A tyrosine sits on a helix of the ribonuclease P protein component, the only aromatic residue in a site otherwise made of leucines, an alanine and many polar or charged side chains. Here we follow a nanobody aimed at that site through a series of variants, each compared with the parent, the best design so far. All structures and binding effects are computed rather than measured, and they may be mistaken.

Target: MERLKSHRDFVAVLKRRRRVSREDIVVHYLMHDDVVTGDTATVQGRRVGLAVSKAVGNAVTRNAVKRRFRVLARKYESLLPESCDIVLRAKPSAARADFLSLEQQMASCFEAVKRKTASRQ

Starting nanobody: QVQLQESGGGLVQAGGSLRLSCAASGYKYIPLRMAWYRQAPGKEREFVAAISIVGTPEYADSVKGRFTISRDNAKNTVYLQMNSLKPEDTAVYYCAASKHLYRGGLQYWGQGTQVTVSS

Backbone model:
Amino acid sequence: MERLKSHRDFVAVLKRRRRVSREDIVVHYLMHDDVVTGDTATVQGRRVGLAVSKAVGNAVTRNAVKRRFRVLARKYESLLPESCDIVLRAKPSAARADFLSLEQQMASCFEAVKRKTASRQ
Amino acid sequence: QVQLQESGGGLVQAGGSLRLSCAASGYKYIPLRMAWYRQAPGKEREFVAAISIVGTPEYADSVKGRFTISRDNAKNTVYLQMNSLKPEDTAVYYCAASKHLYRGGLQYWGQGTQVTVSS
């Protein structure tokens, strides 16, 4: 799974206003098939961006949350549609959530994204 | 409150097939692991098969090649396809699913479904 690198790619995902929310995690998503023009229209595979604001905590805390999110996103990426962009947003409470709870939430979010996008067929 | 409901058990002749189902309800998030165990009269409950949320299966040696575990995450349901059944497969089959707040090994259990294989 590749990383979202540009601000434009993040904005494109967030502008779709499609998301799945759990207790400590929000997953925004954009299906590449839903994009008609622009650079994203030709992208294949899964790309992920992280959104961990200062509301989550200091730099040490934010980096710890980011690390956990990267590990979990890689572990469960196969639950996502094969060609999509996602933005993983940490709620402030993510700093205090245990790893097992974040794991269950991440897997649940990714499965829900797949289910929601499959129903469009 | 979490509930696991097994179905599909019954009487079948040796060499036959059965498909077990177990639907889970009451989960806040779908379980990371679902599994089947079995218990024959006078014996300890033994592991049969497990499957992760991503679909990675695990089997006991005694059932490899004959049984296939699968799951449908949208329905929160696990299945056990049992082929080439033998009399020694006779047991009560239990569904198990991981607790979302505990380490592996701690599970919710169903009430069980009887499988009887006659010779």
């Amino acid at each position: 799974m590749e990383r979202l690198k540009s601000h434009r790619d993040f904005v494109a995902v967030l502008k779709r206003r499609r998301r799945v929310s759990r207790e400590d995690i929000v997953v925004h998503y954009l299906m590449h098939d839903d994009v008609v023009t622009g650079d994203t229209a030709t992208v294949q595979g899964r790309r992920v961006g992280l959104a961990v604001s200062k509301a989550v905590g200091n730099a040490v805390t934010r980096n710890a949350v980011k690390r956990r999110f990267r590990v979990l996103a890689r572990k469960y990426e196969s639950l996502l549609p094969e060609s999509c962009d996602i933005v993983l947003r940490a709620k402030p409470s993510a700093a205090r959530a245990d790893f097992l709870s974040l794991e269950q939430q991440m897997a649940s979010c990714f499965e829900a994204v797949k289910r929601k996008t499959a129903s469009r067929q | 409150q979490v509930q696991l409901q097994e179905s599909g058990g019954g009487l079948v002749q040796a060499g036959g097939s059965l498909r077990l189902s177990c639907a889970a309800s009451g989960y806040k998030y779908i379980p990371l692991r679902m599994a089947w165990y079995r218990q024959a009269p006078g014996k300890e409950r033994e592991f049969v098969a497990a499957i992760s949320i991503v679909g990675t299966p695990e089997y006991a040696d005694s059932v490899k090649g004959r049984f296939t575990i699968s799951r449908d995450n949208a329905k929160n349901t696990v299945y056990l396809q049992m082929n080439s059944l033998k009399p020694e497969d006779t047991a009560v089959y239990y569904c198990a699913a991981s607790k979302h707040l505990y380490r592996g090994g701690l599970q919710y259990w169903g009430q069980g479904t009887q499988v009887t294989v006659s010779s």

Residues are numbered sequentially along each chain, not by an antibody scheme.

## Y29L/H100N

Can smaller side chains replace two rings? The binder's Y29, in CDR1, rests against target R22, Q105 and S108, while H100, in CDR3, touches target Q104 and makes a backbone hydrogen bond to it. The predicted effect of Y29L/H100N is negative, and no reliable pose emerges to show why.

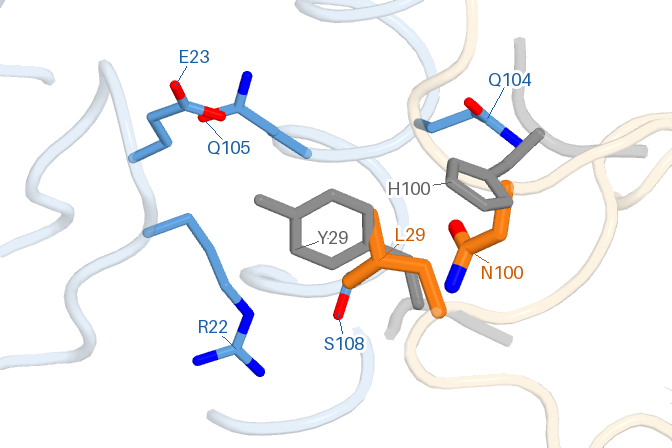
Y29L/H100N near target R22, Q104, Q105 and S108, with old side chains gray, new ones orange and target residues blue. Dashes in these pictures mark polar contacts in a single prediction; some don't hold up in repeat predictions, and the text doesn't count them.

## Y29T/H100S

What about small hydroxyl side chains at the same spots, facing target R22 and Q104? Y29T/H100S also underperforms in silico, with its placement uncertain. Both pairs may give up useful ring surface, though neither separates the two positions.

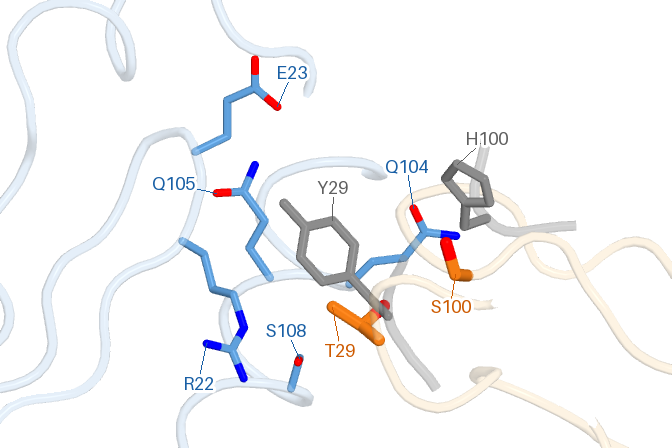
Y29T/H100S laid onto the parent's pose, beside target R22, Q104 and S108.

## L32F/H100V

Can CDR1 gain a ring while CDR3 loses one? L32F/H100V changes the leucine lying against target E103 and Q104, along with the histidine beside Q104. It is predicted to impair binding, and its contacts cannot be assigned with confidence.

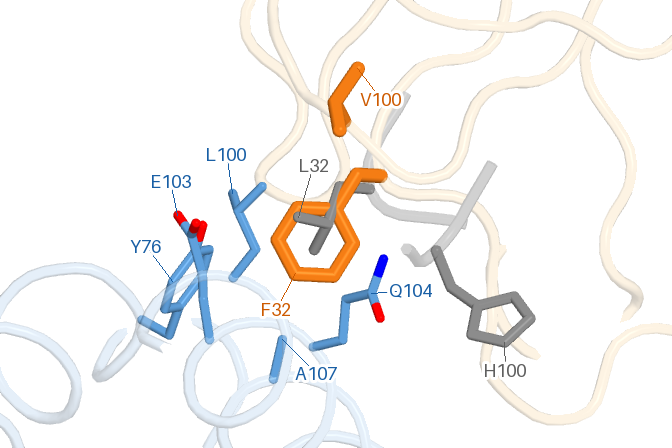
L32F/H100V with target Y76, E103 and Q104.

## I30V/R103Y

What happens when binder I30, which meets target E111, is shortened and binder R103, which grazes target L100, becomes aromatic? I30V/R103Y underperforms in silico. Lost packing at position 30 is one possible cause, but there is no dependable structure to check.

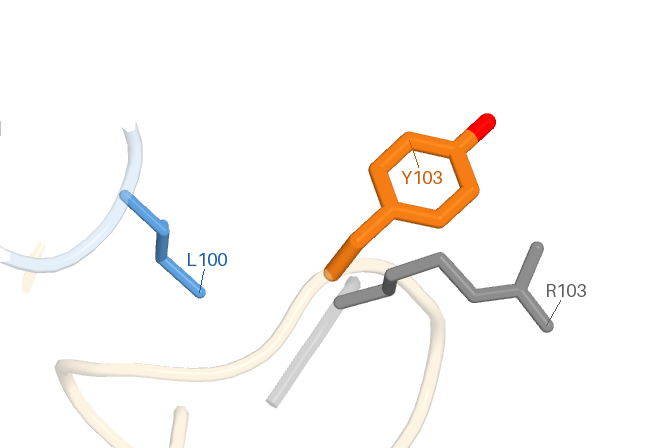
R103Y laid onto the parent's pose, near target L100.

## V54L

Does a longer side chain suit CDR2? V54L extends a valine that sits against target Y76 and L79. The predicted effect is positive. Leucine keeps the same partners, and its extra carbon probably covers this hydrophobic patch more fully. The variant becomes the parent.

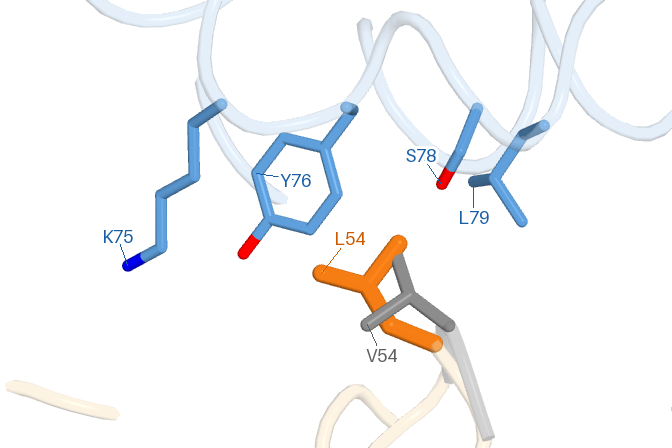
V54L among target K75, Y76, S78 and L79.

## Y29F/Y102R

How do two binder tyrosines respond to replacement? Y29F/Y102R removes the hydroxyl from Y29, now against target R22, Q104, Q105 and S108, and puts a charge at position 102, which only brushes target L100. The predicted effect is strongly negative, and no convincing pose is found. The hydroxyl may matter in such polar surroundings, but the arginine could also contribute.

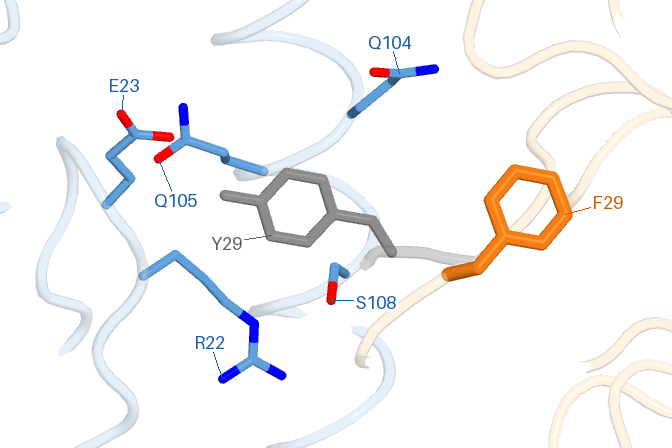
Y29F laid onto the parent's pose, with target R22, E23, Q104, Q105 and S108.

## L32I/Y102L

Will an isomer do for the leucine against target E103 and Q104? L32I/Y102L tries one, while also replacing the tyrosine near target L100. It is predicted to impair binding. The geometry is unresolved, though branching closer to the backbone may fit position 32 poorly.

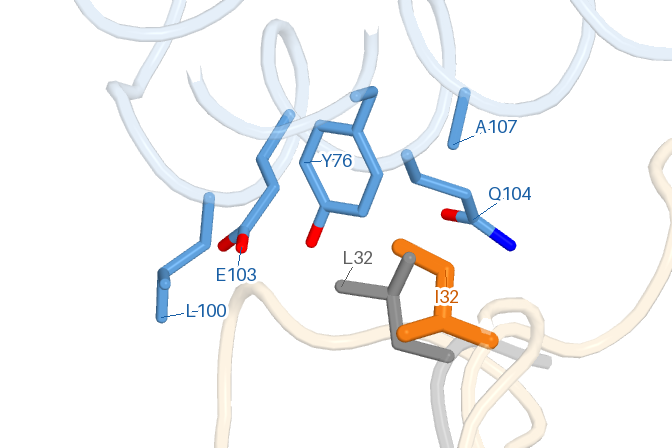
L32I beside target E103, Q104 and A107.

## L32F

What does L32F do alone, at that same contact with target E103 and Q104? It underperforms by a wide margin in silico and yields no trustworthy pose. Here the loss belongs to a single change, suggesting that a space suited to leucine cannot take a rigid ring.

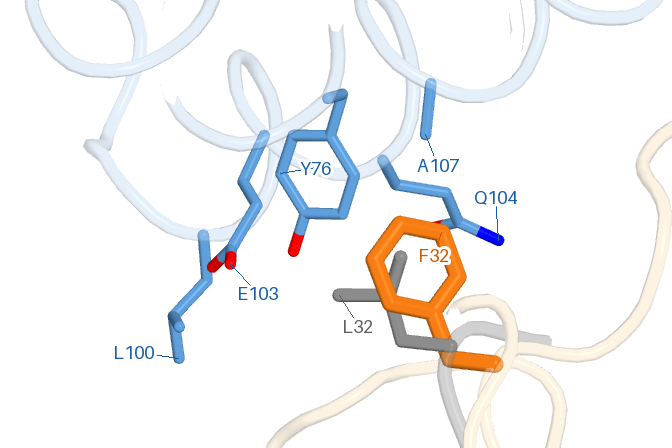
L32F with target Y76, E103, Q104 and A107.

## I30L/I53M

Can two isoleucines be reshaped? I30L/I53M alters binder I30, against target E111, and CDR2's I53, against target Y76, L79 and A107. The predicted effect is negative. L30 still meets E111, while M53 keeps L79 and A107 but trades Y76 for E111. Leaving the aromatic ring for a charged neighbour may be costly, although L30 could share the blame.

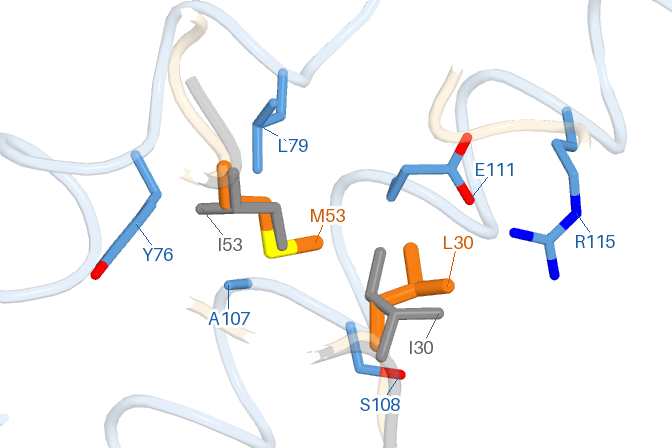
I30L/I53M with target Y76, L79, A107 and E111.

## Y29L/L32Y

What if CDR1's tyrosine and leucine swap places? Y29L/L32Y affects the contacts with target R22, E103, Q104, Q105 and S108. The swap is predicted to impair binding severely. No clear pose results, but the outcome fits the earlier losses on removing Y29 or putting a ring at position 32.

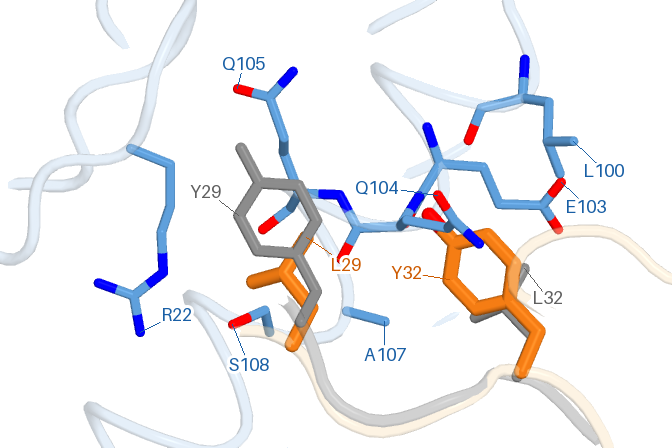
Y29L/L32Y laid onto the parent's pose, near target R22, E103, Q104 and S108.

## L101F/Y102R

Does CDR3 respond to a new ring and a charge? L101F/Y102R replaces L101, which skims target K75, L100 and E103, and Y102, which skims target L100. Predicted binding is essentially unchanged, so the parent stays. Both new residues make only glancing contact with L100. Since Y102R is tolerated here, Y29F looks the likelier cause of the Y29F/Y102R loss.

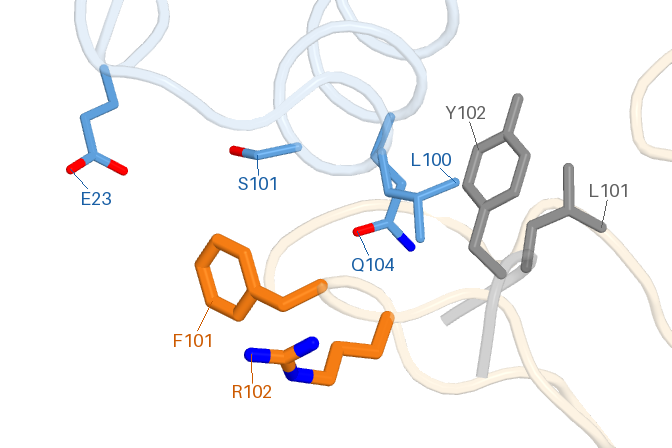
L101F/Y102R near target L100, S101 and Q104, with the parent laid onto the new pose.

## K28A/Y102F

What follows from removing a charge and a hydroxyl? K28A/Y102F changes the CDR1 lysine that forms a salt bridge with target E23, plus the tyrosine at the edge of target L100. The variant underperforms in silico, without a settled pose. Alanine cannot make the salt bridge, which is a plausible cause, though not an isolated one.

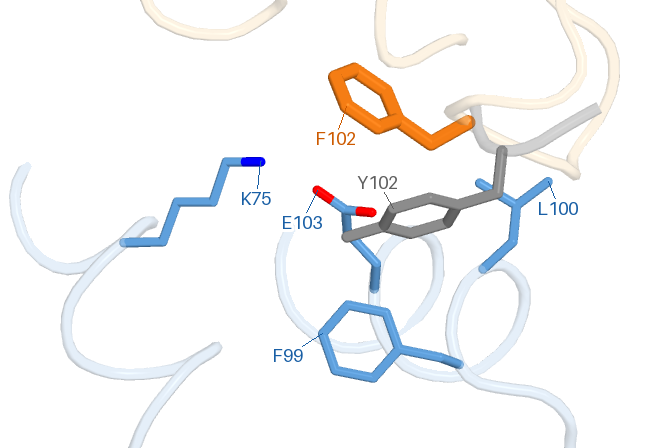
Y102F laid onto the parent's pose, near target K75, F99, L100 and E103.

## L101N

Can binder position 101 be polar? L101N puts an amide where leucine lightly touches target K75, L100 and E103. The predicted effect is neutral, and the change is not kept. Asparagine finds no lasting partner, suggesting that the leucine contributes little in this parent.

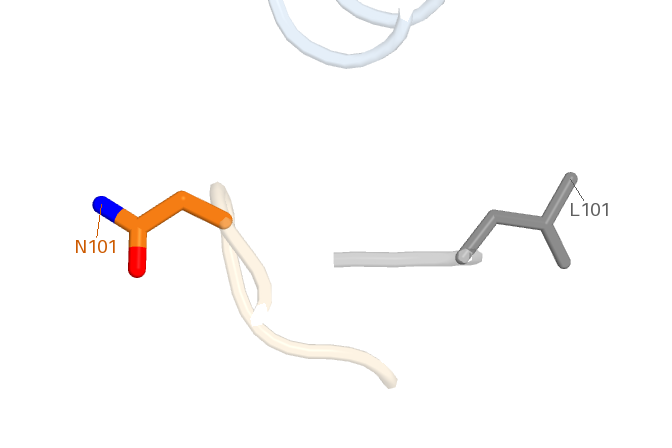
L101N with the parent laid onto the new pose and no target residue close enough to draw.

## I53V/Q107D

How does a shorter CDR2 residue combine with an acid in CDR3? I53V/Q107D trims the isoleucine against target Y76, L79 and A107, and replaces binder Q107, which has no stable contact. The variant greatly outperforms the parent in silico and takes its place.

V53 keeps Y76 and L79 but releases A107, while binder D107 stays off the target. Elsewhere, binder I30 gains target A107 and S108, and binder K99 settles against target Q104. The smaller valine may let neighbouring loops seat more closely, although an effect of the added charge cannot be excluded.

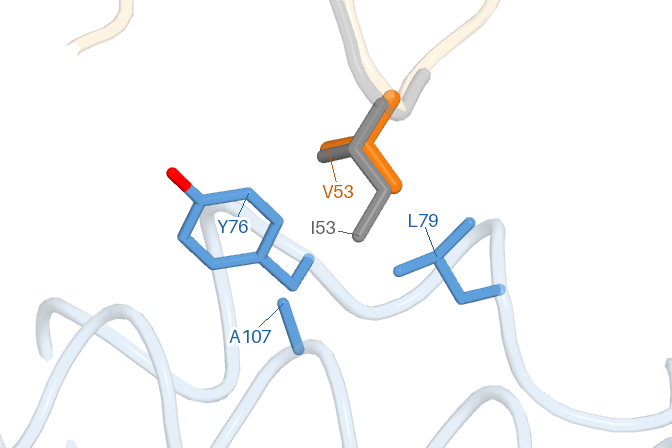
I53V with target Y76, L79 and A107.

## L101I/G104D

Does branching matter at binder L101, now just reaching target K75, Y76 and E103? L101I/G104D pairs isoleucine there with an aspartate at binder G104, which lacks a steady partner. Predicted binding stays about level, and the parent is retained. I101 rests against Y76 and D104 makes no persistent contact, so the new packing is perhaps too modest to register or is offset by losing glycine.

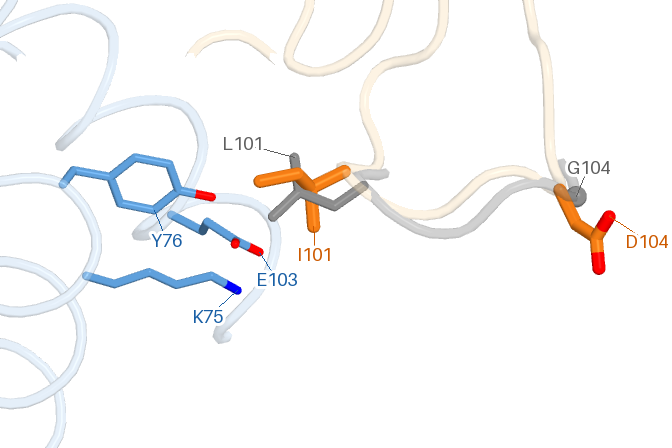
L101I/G104D with target K75, Y76 and E103.

## L101I/Y102T

And the same isoleucine with a different companion? L101I/Y102T again replaces the leucine near target K75, Y76 and E103, along with binder Y102, which no longer holds a contact. The pair is predicted to improve binding and is kept. I101 lies against both K75 and Y76, while T102 stays free of the target. Threonine may help the loop present isoleucine to that surface, but neither change is tested alone.

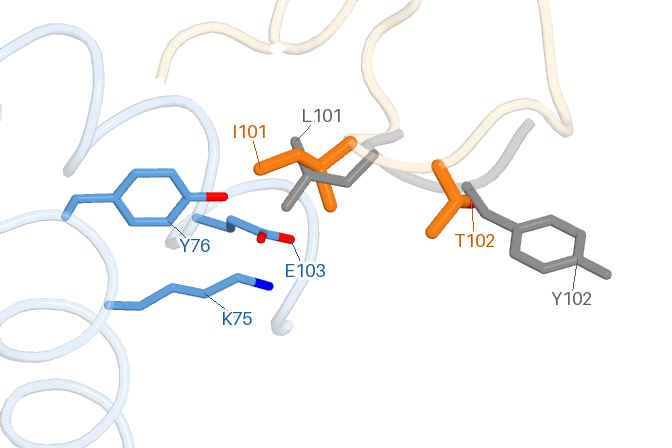
L101I/Y102T with target K75, Y76 and E103.

## What this target wants

The best design carries I53V/V54L/L101I/Y102T/Q107D. It far outperforms the starting nanobody in silico, and its interface is predicted with moderate confidence.

Final nanobody: QVQLQESGGGLVQAGGSLRLSCAASGYKYIPLRMAWYRQAPGKEREFVAAISVLGTPEYADSVKGRFTISRDNAKNTVYLQMNSLKPEDTAVYYCAASKHITRGGLDYWGQGTQVTVSS

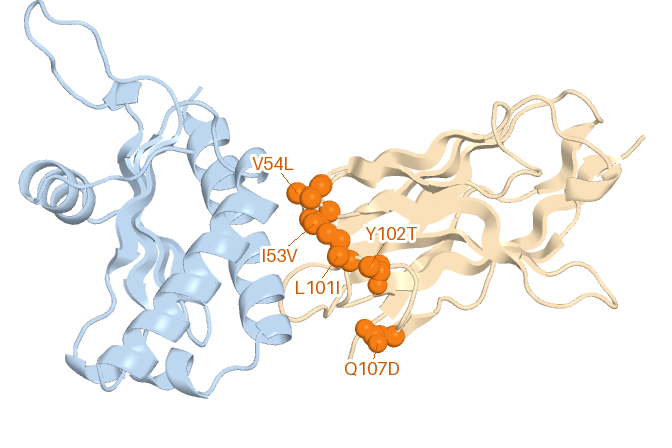
The final complex, with the target pale blue, the binder pale orange and side chains that differ from the start as orange spheres.

The predictions favor branched aliphatic side chains around target Y76: a compact valine at binder position 53 and a longer leucine at 54, both also touching target L79, and isoleucine at 101, alongside T102, reaching target K75.

They also favor CDR1 as it began. Binder K28 pairs its positive charge with target E23, and Y29 hydrogen-bonds to that glutamate while lying across R22, Q104, Q105 and S108. Binder I30 covers target A107, S108 and E111, and L32 fits against E103 and Q104. The binder's N73, K99 and H100 complete the interface at target E111, Q104 and L100, respectively.

The clearest thing to avoid is a ring at position 32. Every variant that changes binder K28, Y29, I30 or H100 also underperforms in silico, although each carries a second change. Binder positions 101 and 102 appear to leave the most room to explore.